The target is a PASTA domain-containing protein from a Bacillota bacterium.

Target sequence: MPAVAQIPDVLCFFAAEAEHLLRESGYQTSILYSLPPAGELKAGSALRVIRQRYRPEANVVEITVAPESWD

Starting minibinder sequence: SRRRRRRRAFAQAVLNGDISAIEEEYDENRDVLRDILKDELKGLSDDLLDELADQKMQNVVSSGQISSLRKFILSIQ

Folding the sequences together gives this model.
């Protein structure tokens, strides 16, 4: 544990909170969007993290975000 | 009712940071979390909801990240 950095679990967080927490923890962030087929978001829909992957070569945590509701 | 009590017990264990309580009733707690996720992420497929619930639960019991789960629970109040 002390010898290996633990990647913060930001699954289900609001995307902005996840990015903030990861950057505070020393990681770069990369955001991928999982959007509905029409590509439209309802006004006011929040984006939440539904997947996270660490890319050690760039010290980046890639988060995939999706709206809480769509169509 | 029984489902409401289970949800309340799950939330209380998470808020208390009680990893042992979460792990002791792992399958039941995972099912509760899945129901919570379905309510909050209505557009996700059942497969993605299952994967998300499993990953959150594993992060708690394998990596001790119950504070992450707590933060999520508090965000949906």
């Amino acid at each position: 544990m002390p010898a290996v950095a633990q990647i913060p679990d930001v699954l289900c967080f609001f995307a902005a909170e996840a990015e903030h927490l990861l950057r505070e923890s020393g990681y770069q962030t990369s955001i991928l969007y999982s959007l509905p087929p029409a590509g439209e978001l309802k006004a006011g829909s929040a984006l939440r993290v539904i997947r996270q992957r660490y890319r050690p070569e760039a010290n980046v945590v890639e988060i995939t975000v999706a709206p809480e509701s769509w169509d | 009712s029984r489902r409401r009590r289970r949800r309340r017990a799950f939330a209380q264990a998470v808020l208390n940071g009680d990893i042992s309580a979460i792990e002791e009733e792992y399958d039941e707690n995972r099912d509760v979390l899945r129901d919570i996720l379905k309510d909050e992420l209505k557009g996700l497929s059942d497969d993605l909801l299952d994967e998300l619930a499993d990953q959150k639960m594993q992060n708690v019991v394998s990596s001790g990240q119950i504070s992450s789960l707590r933060k999520f629970i508090l965000s949906i109040q």

All structures and outcomes below are computed rather than measured, so real binding may differ.

## Design 1

With L37→M and F72→Q in the starting binder, predicted affinity decreases. Both new side chains rest against target C12, as the old ones do, so the contacts offer little explanation. Polar glutamine may be a poorer partner than phenylalanine for this largely nonpolar cysteine. The starting design remains the current lead.

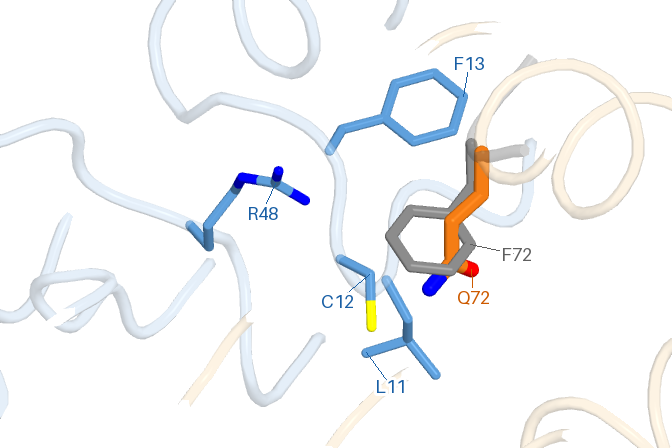
Binder F72→Q, with the old side chain gray, the new one orange, and target L11, C12, F13 and R48 blue. These views use one predicted model apiece and draw its polar contacts as dashes; the description keeps to bonds found in a majority of the models.

## Design 2

G17→L and E40→H give a predicted gain, and both are carried forward. In binder helix 3, histidine replaces a negative charge lying close to target E68, which plausibly relieves repulsion even though it only grazes target E68 and S69. Binder L41 also picks up contact with target I50. Position 17 has no consistent target contact before or after, although its contribution is not tested separately.

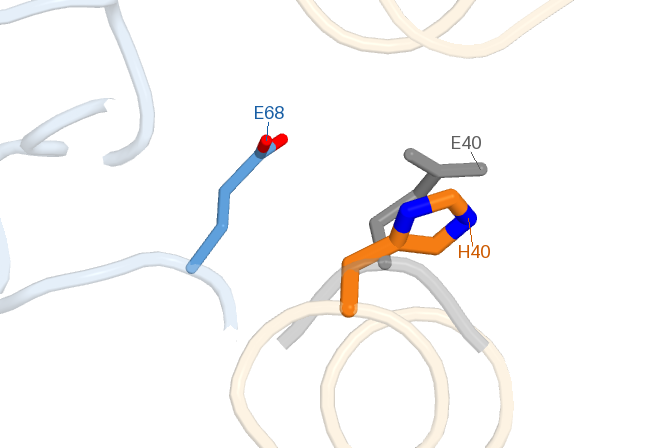
Binder E40→H beside target E68.

## Design 3

The modelled interaction gets much weaker with S68→D and K71→Q. In helix 5, binder D68 keeps a hydrogen bond to the backbone of target D9 but loses the one to its side chain, and brings a like charge alongside it. Binder Q71 still lies against target F13 but gives up lysine's salt bridge to target E17. Both changes appear to suit this acidic surface poorly.

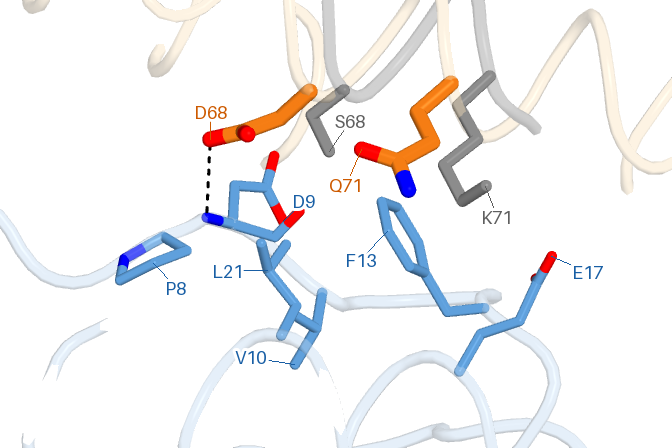
Binder S68→D and K71→Q with target P8, D9, F13 and E17.

## Design 4

L44→I with K71→R produces a predicted loss. Arginine preserves both the packing against target F13 and the salt bridge to target E17. In the loop before helix 4, however, isoleucine only brushes target I50, where leucine sits snugly. That looser fit may be the cost, even though binder L48 now meets the same residue.

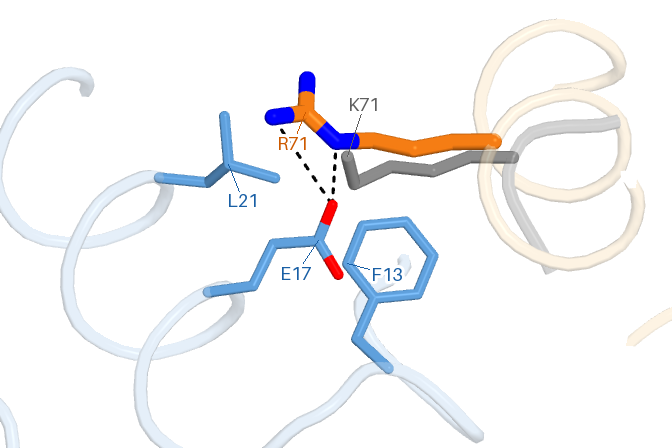
Binder K71→R near target F13, E17 and L21.

## Design 5

After H40→N and Q65→N, predicted affinity decreases. Binder loop residue Q65 hydrogen-bonds to the backbone of target I7 and D9 and lies against target P8 and D9. Asparagine, one methylene shorter, holds none of these contacts, probably for lack of reach. Position 40 stays marginal to the interface.

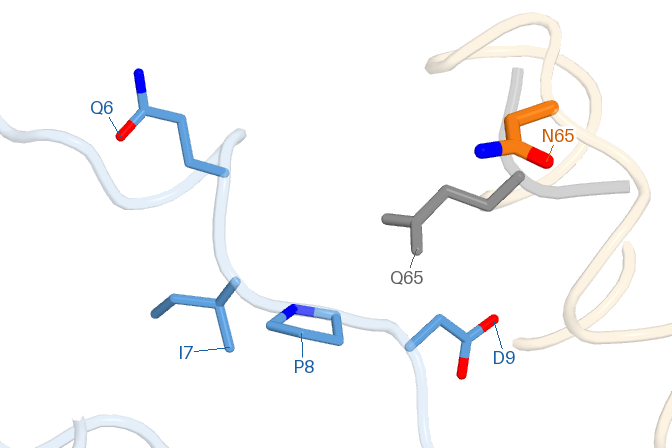
Binder Q65→N alongside target Q6, I7, P8 and D9.

## Design 6

Q55→V and K56→Y bring a large predicted loss. Both helix 4 positions still contact target L11, and tyrosine retains the hydrogen bond to its backbone, but lysine's salt bridge to target D9 disappears. Binder L52, N59 and Q65 also lose contacts, suggesting that the disturbance spreads along the interface.

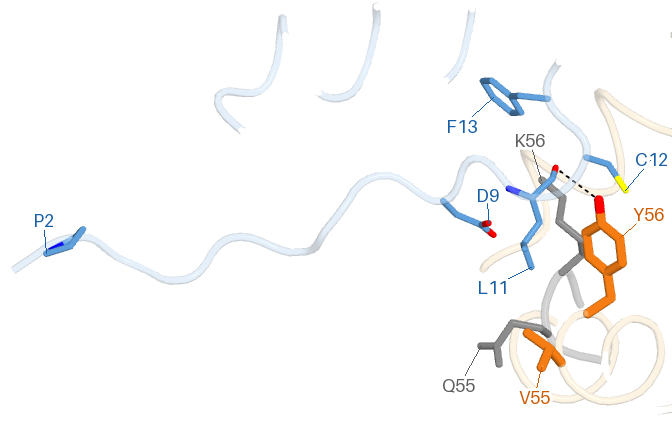
Binder Q55→V and K56→Y with target D9, L11, C12 and F13.

## Design 7

L41→I and S62→T leave predicted affinity essentially unchanged, and neither is kept. At loop position 41, isoleucine meets target R48 and I50 just as leucine does, consistent with either aliphatic side chain fitting here. Position 62 in helix 4 makes no lasting target contact in either form.

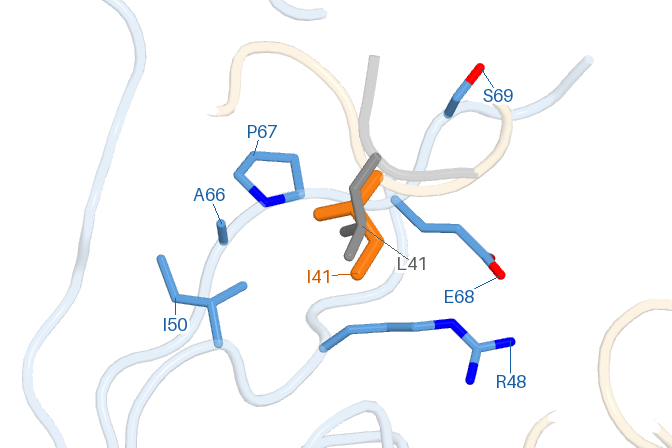
Binder L41→I among target R48, I50, A66 and E68.

## Design 8

With Q55→D and K56→R, predicted affinity decreases sharply. The binder can no longer be placed reliably, so its new contacts are unknown. In the current lead, Q55 rests on target L11, while K56 bonds to target D9 and the L11 backbone. Arginine keeps the charge, but its broader tip may not fit that arrangement; the shorter aspartate could also contribute.

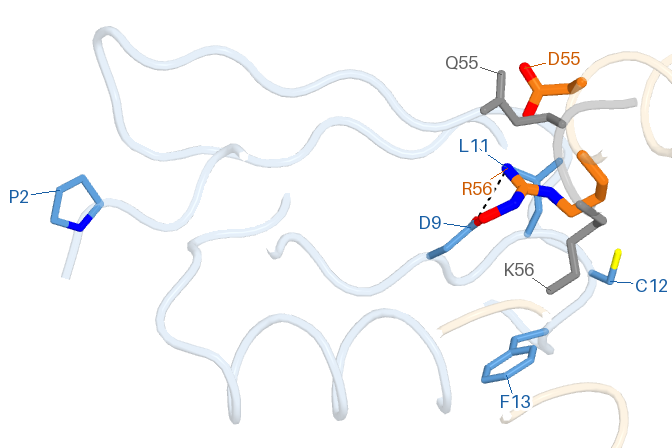
Binder Q55→D and K56→R with target D9, L11, C12 and F13.

## Design 9

L37→P and L52→N make the modelled interaction far weaker, with no dependable binding geometry. In the current lead, L52 in helix 4 covers a nonpolar patch formed by target L11, C12 and I50, whereas L37 only skims target C12. Asparagine probably matches that patch poorly, and proline may separately disrupt helix 3.

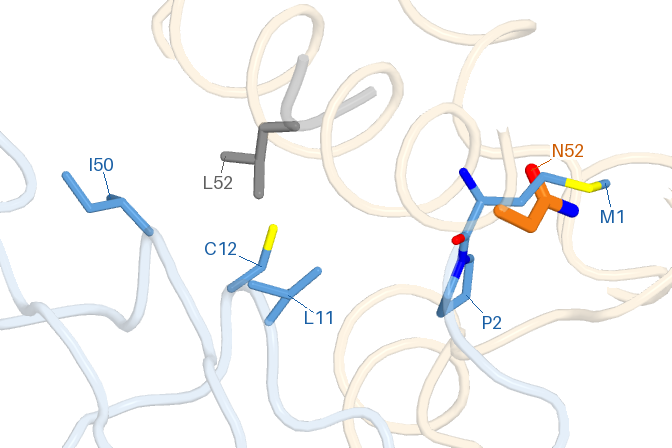
Binder L52→N, overlaid on the current lead's pose, with target L11, C12 and I50.

## Design 10

Pairing Q55→F with S62→T leads to a large predicted loss. Phenylalanine still contacts target L11, but binder L52 loses its packing on target L11 and C12, and binder K56 also comes away from C12. The bulky ring may displace its neighbours. S62→T is the less likely cause, since it makes no steady contact and is tolerated in design 7.

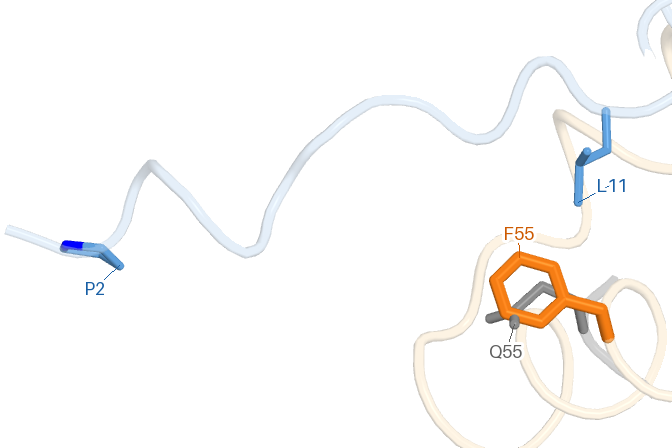
Binder Q55→F beside target P2 and L11.

## Design 11

L41→E and L44→R weaken the modelled interaction. Binder L41 packs against target R48 and I50, whereas glutamate makes only glancing contact with target C12, R48 and E68. Binder R44 stays on target I50 and adds a hydrogen bond to the backbone of target P67, apparently too little to compensate for replacing both loop leucines with charged residues.

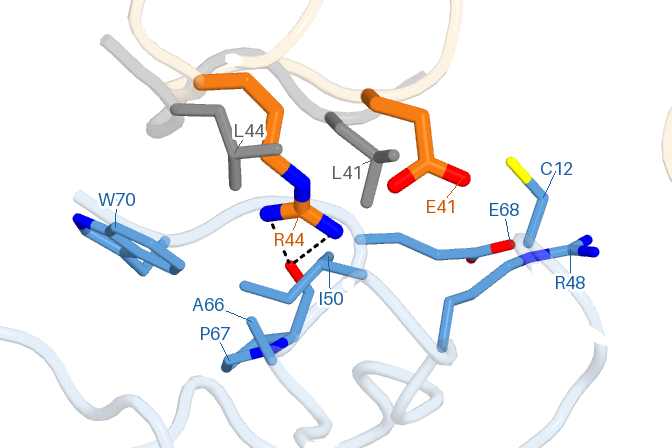
Binder L41→E and L44→R with target R48, I50, P67 and E68.

## Design 12

K42→N with K56→R causes a steep decrease in predicted affinity, and the binder's placement is again uncertain. Loop residue K42 of the current lead hardly reaches target E68, while K56 is closely engaged with target D9 and L11. Together with design 8, this suggests that positive charge alone is insufficient at position 56, although arginine is never tested by itself.

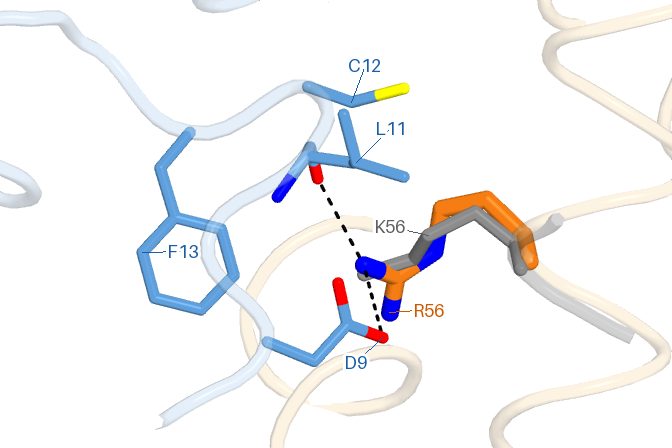
Binder K56→R near target D9, L11, C12 and F13.

## Design 13

With Q55→E and S63→G, the modelled interaction gets stronger, and this design becomes the current lead. Glutamate, similar in size to glutamine, keeps the contact with target L11 and adds a salt bridge to target R53. That charge pairing is a plausible source of the gain, though it is not isolated. Glycine removes a faint contact with target Q6, and binder K56 no longer packs against target C12.

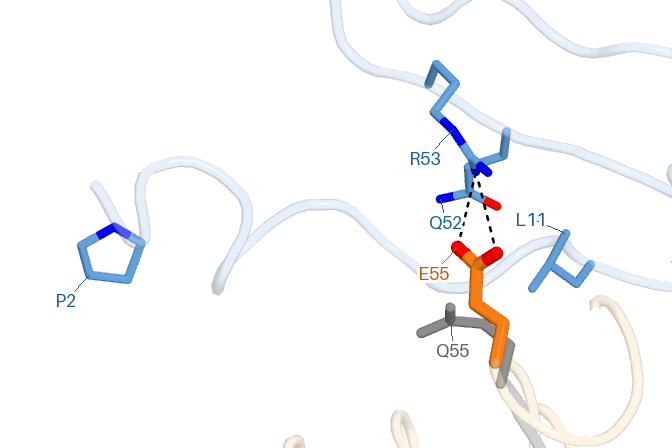
Binder Q55→E with target P2, L11, Q52 and R53.

## Design 14

D39→K and R70→K make no appreciable difference to predicted affinity and are not retained. Binder K39 in helix 3 gains a hydrogen bond through its backbone to target S69, while position 70 in helix 5 stays out of steady contact. Binder E51 loses its salt bridges to target R51 and R53, possibly offsetting the new bond.

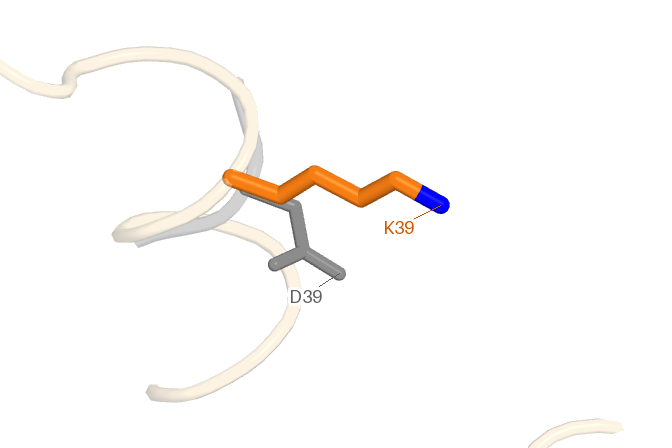
Binder D39→K, with no target residue near enough to be drawn.

## Design 15

L48→F and F72→S result in a predicted loss. In helix 5, serine trades the ring's packing against target C12 and R48 for a hydrogen bond to the backbone of target L11. Binder F48 in helix 4 gains packing on target I50, but binder E51 loses its salt bridge to target R51. As in design 1, a polar residue may be a poor substitute for F72.

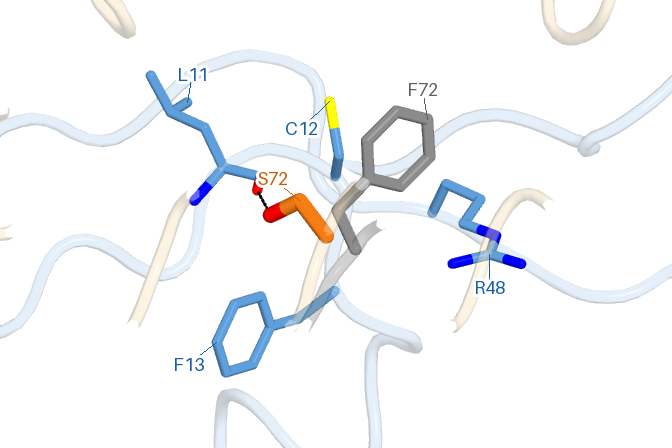
Binder F72→S beside target L11, C12, F13 and R48.

## Design 16

K56→E and Q65→D greatly decrease predicted affinity, leaving no trustworthy model of the complex. In the current lead, both positions engage target D9, through a salt bridge and a hydrogen bond to its backbone respectively. Carboxylates here would be expected to forfeit those bonds and repel the aspartate.

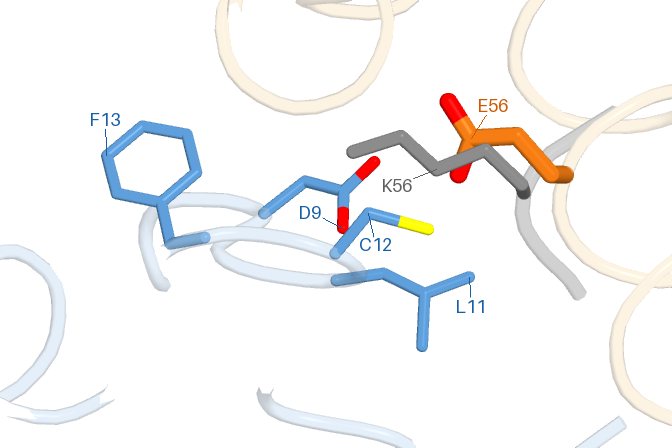
Binder K56→E with target D9, L11, C12 and F13.

## Design 17

L44→F and N59→R make the modelled interaction much weaker. Binder F44 contacts target A66 instead of I50. In helix 4, arginine replaces asparagine's hydrogen bond to target D9 with a salt bridge and also reaches target L11 and Q52. Despite these additions, binder L52 loses target C12 and binder E51 loses target R51, so the larger side chains may unsettle the surrounding fit.

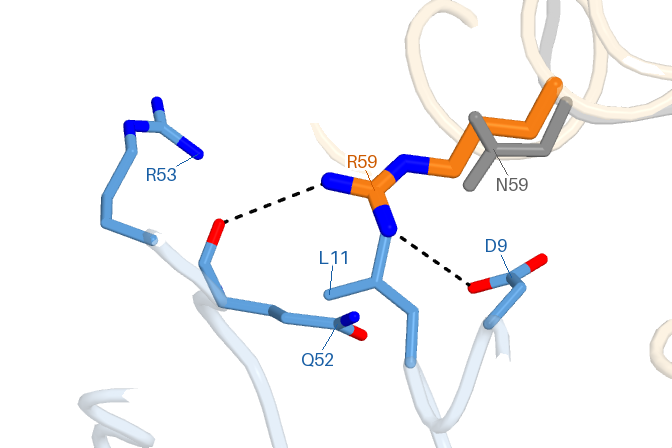
Binder N59→R among target D9, L11, Q52 and R53.

## Design 18

K56→W with F72→R gives a large predicted loss, and no reliable pose emerges. Tryptophan cannot reproduce lysine's salt bridge to target D9. Arginine would put a positive charge where binder F72 lies against target C12 and the likewise positive R48. Either could account for the result.

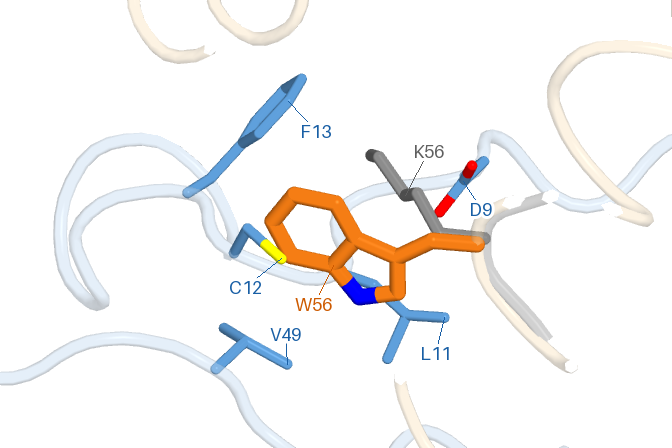
Binder K56→W, overlaid on the current lead's pose, with target D9, L11, C12 and F13.

## Design 19

With L48→I and E55→D, predicted affinity holds about level, and the current lead stands. Position 48 exchanges a light contact with target R51 for one with target I50. Binder D55 only grazes target L11 and R53, losing the salt bridge. The contacts do not explain why this costs so little, which cautions against crediting that bridge alone for design 13.

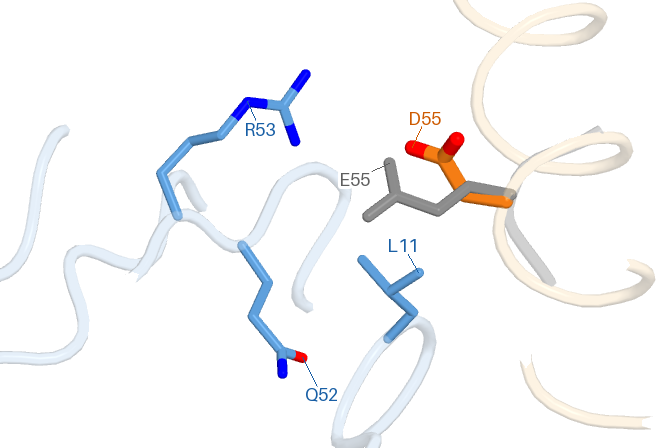
Binder E55→D near target L11, Q52 and R53.

## Final design

Design 13 is the best overall. It carries G17→L, E40→H, Q55→E and S63→G, and shows a large predicted gain over the start, with a confidently modelled interface.

Final sequence: SRRRRRRRAFAQAVLNLDISAIEEEYDENRDVLRDILKDHLKGLSDDLLDELADEKMQNVVSGGQISSLRKFILSIQ

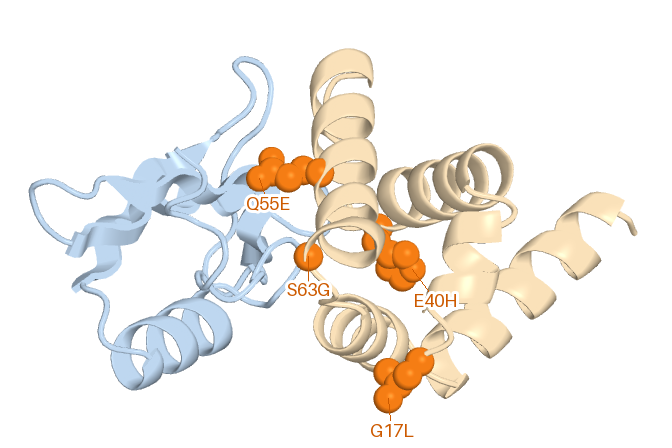
The final complex, with the target pale blue, the binder pale orange, and side chains that differ from the start as orange spheres.

The predictions favor a binder that surrounds target D9 with well-fitted polar side chains: lysine at 56 for the salt bridge, N59 and S68 for hydrogen bonds, and glutamine at 65 to reach the target backbone. Beside this network, they favor nonpolar cover for target L11, C12 and I50, supplied by binder L52, F72, L44 and a leucine or isoleucine at 41. At the edges, acidic binder residues at 51 and 55 complement target R51 and R53, binder K71 lies against target F13 and E17, and binder S75 hydrogen-bonds to target R48.

The predictions disfavor acidic residues facing target D9 or E68, every tested replacement of K56, a shorter side chain at 65, extra bulk at 55 or 59, and polar substitutes at the nonpolar positions. Because the changes all come in pairs, these single-position preferences remain inferences, with the most consistent support for lysine at 56.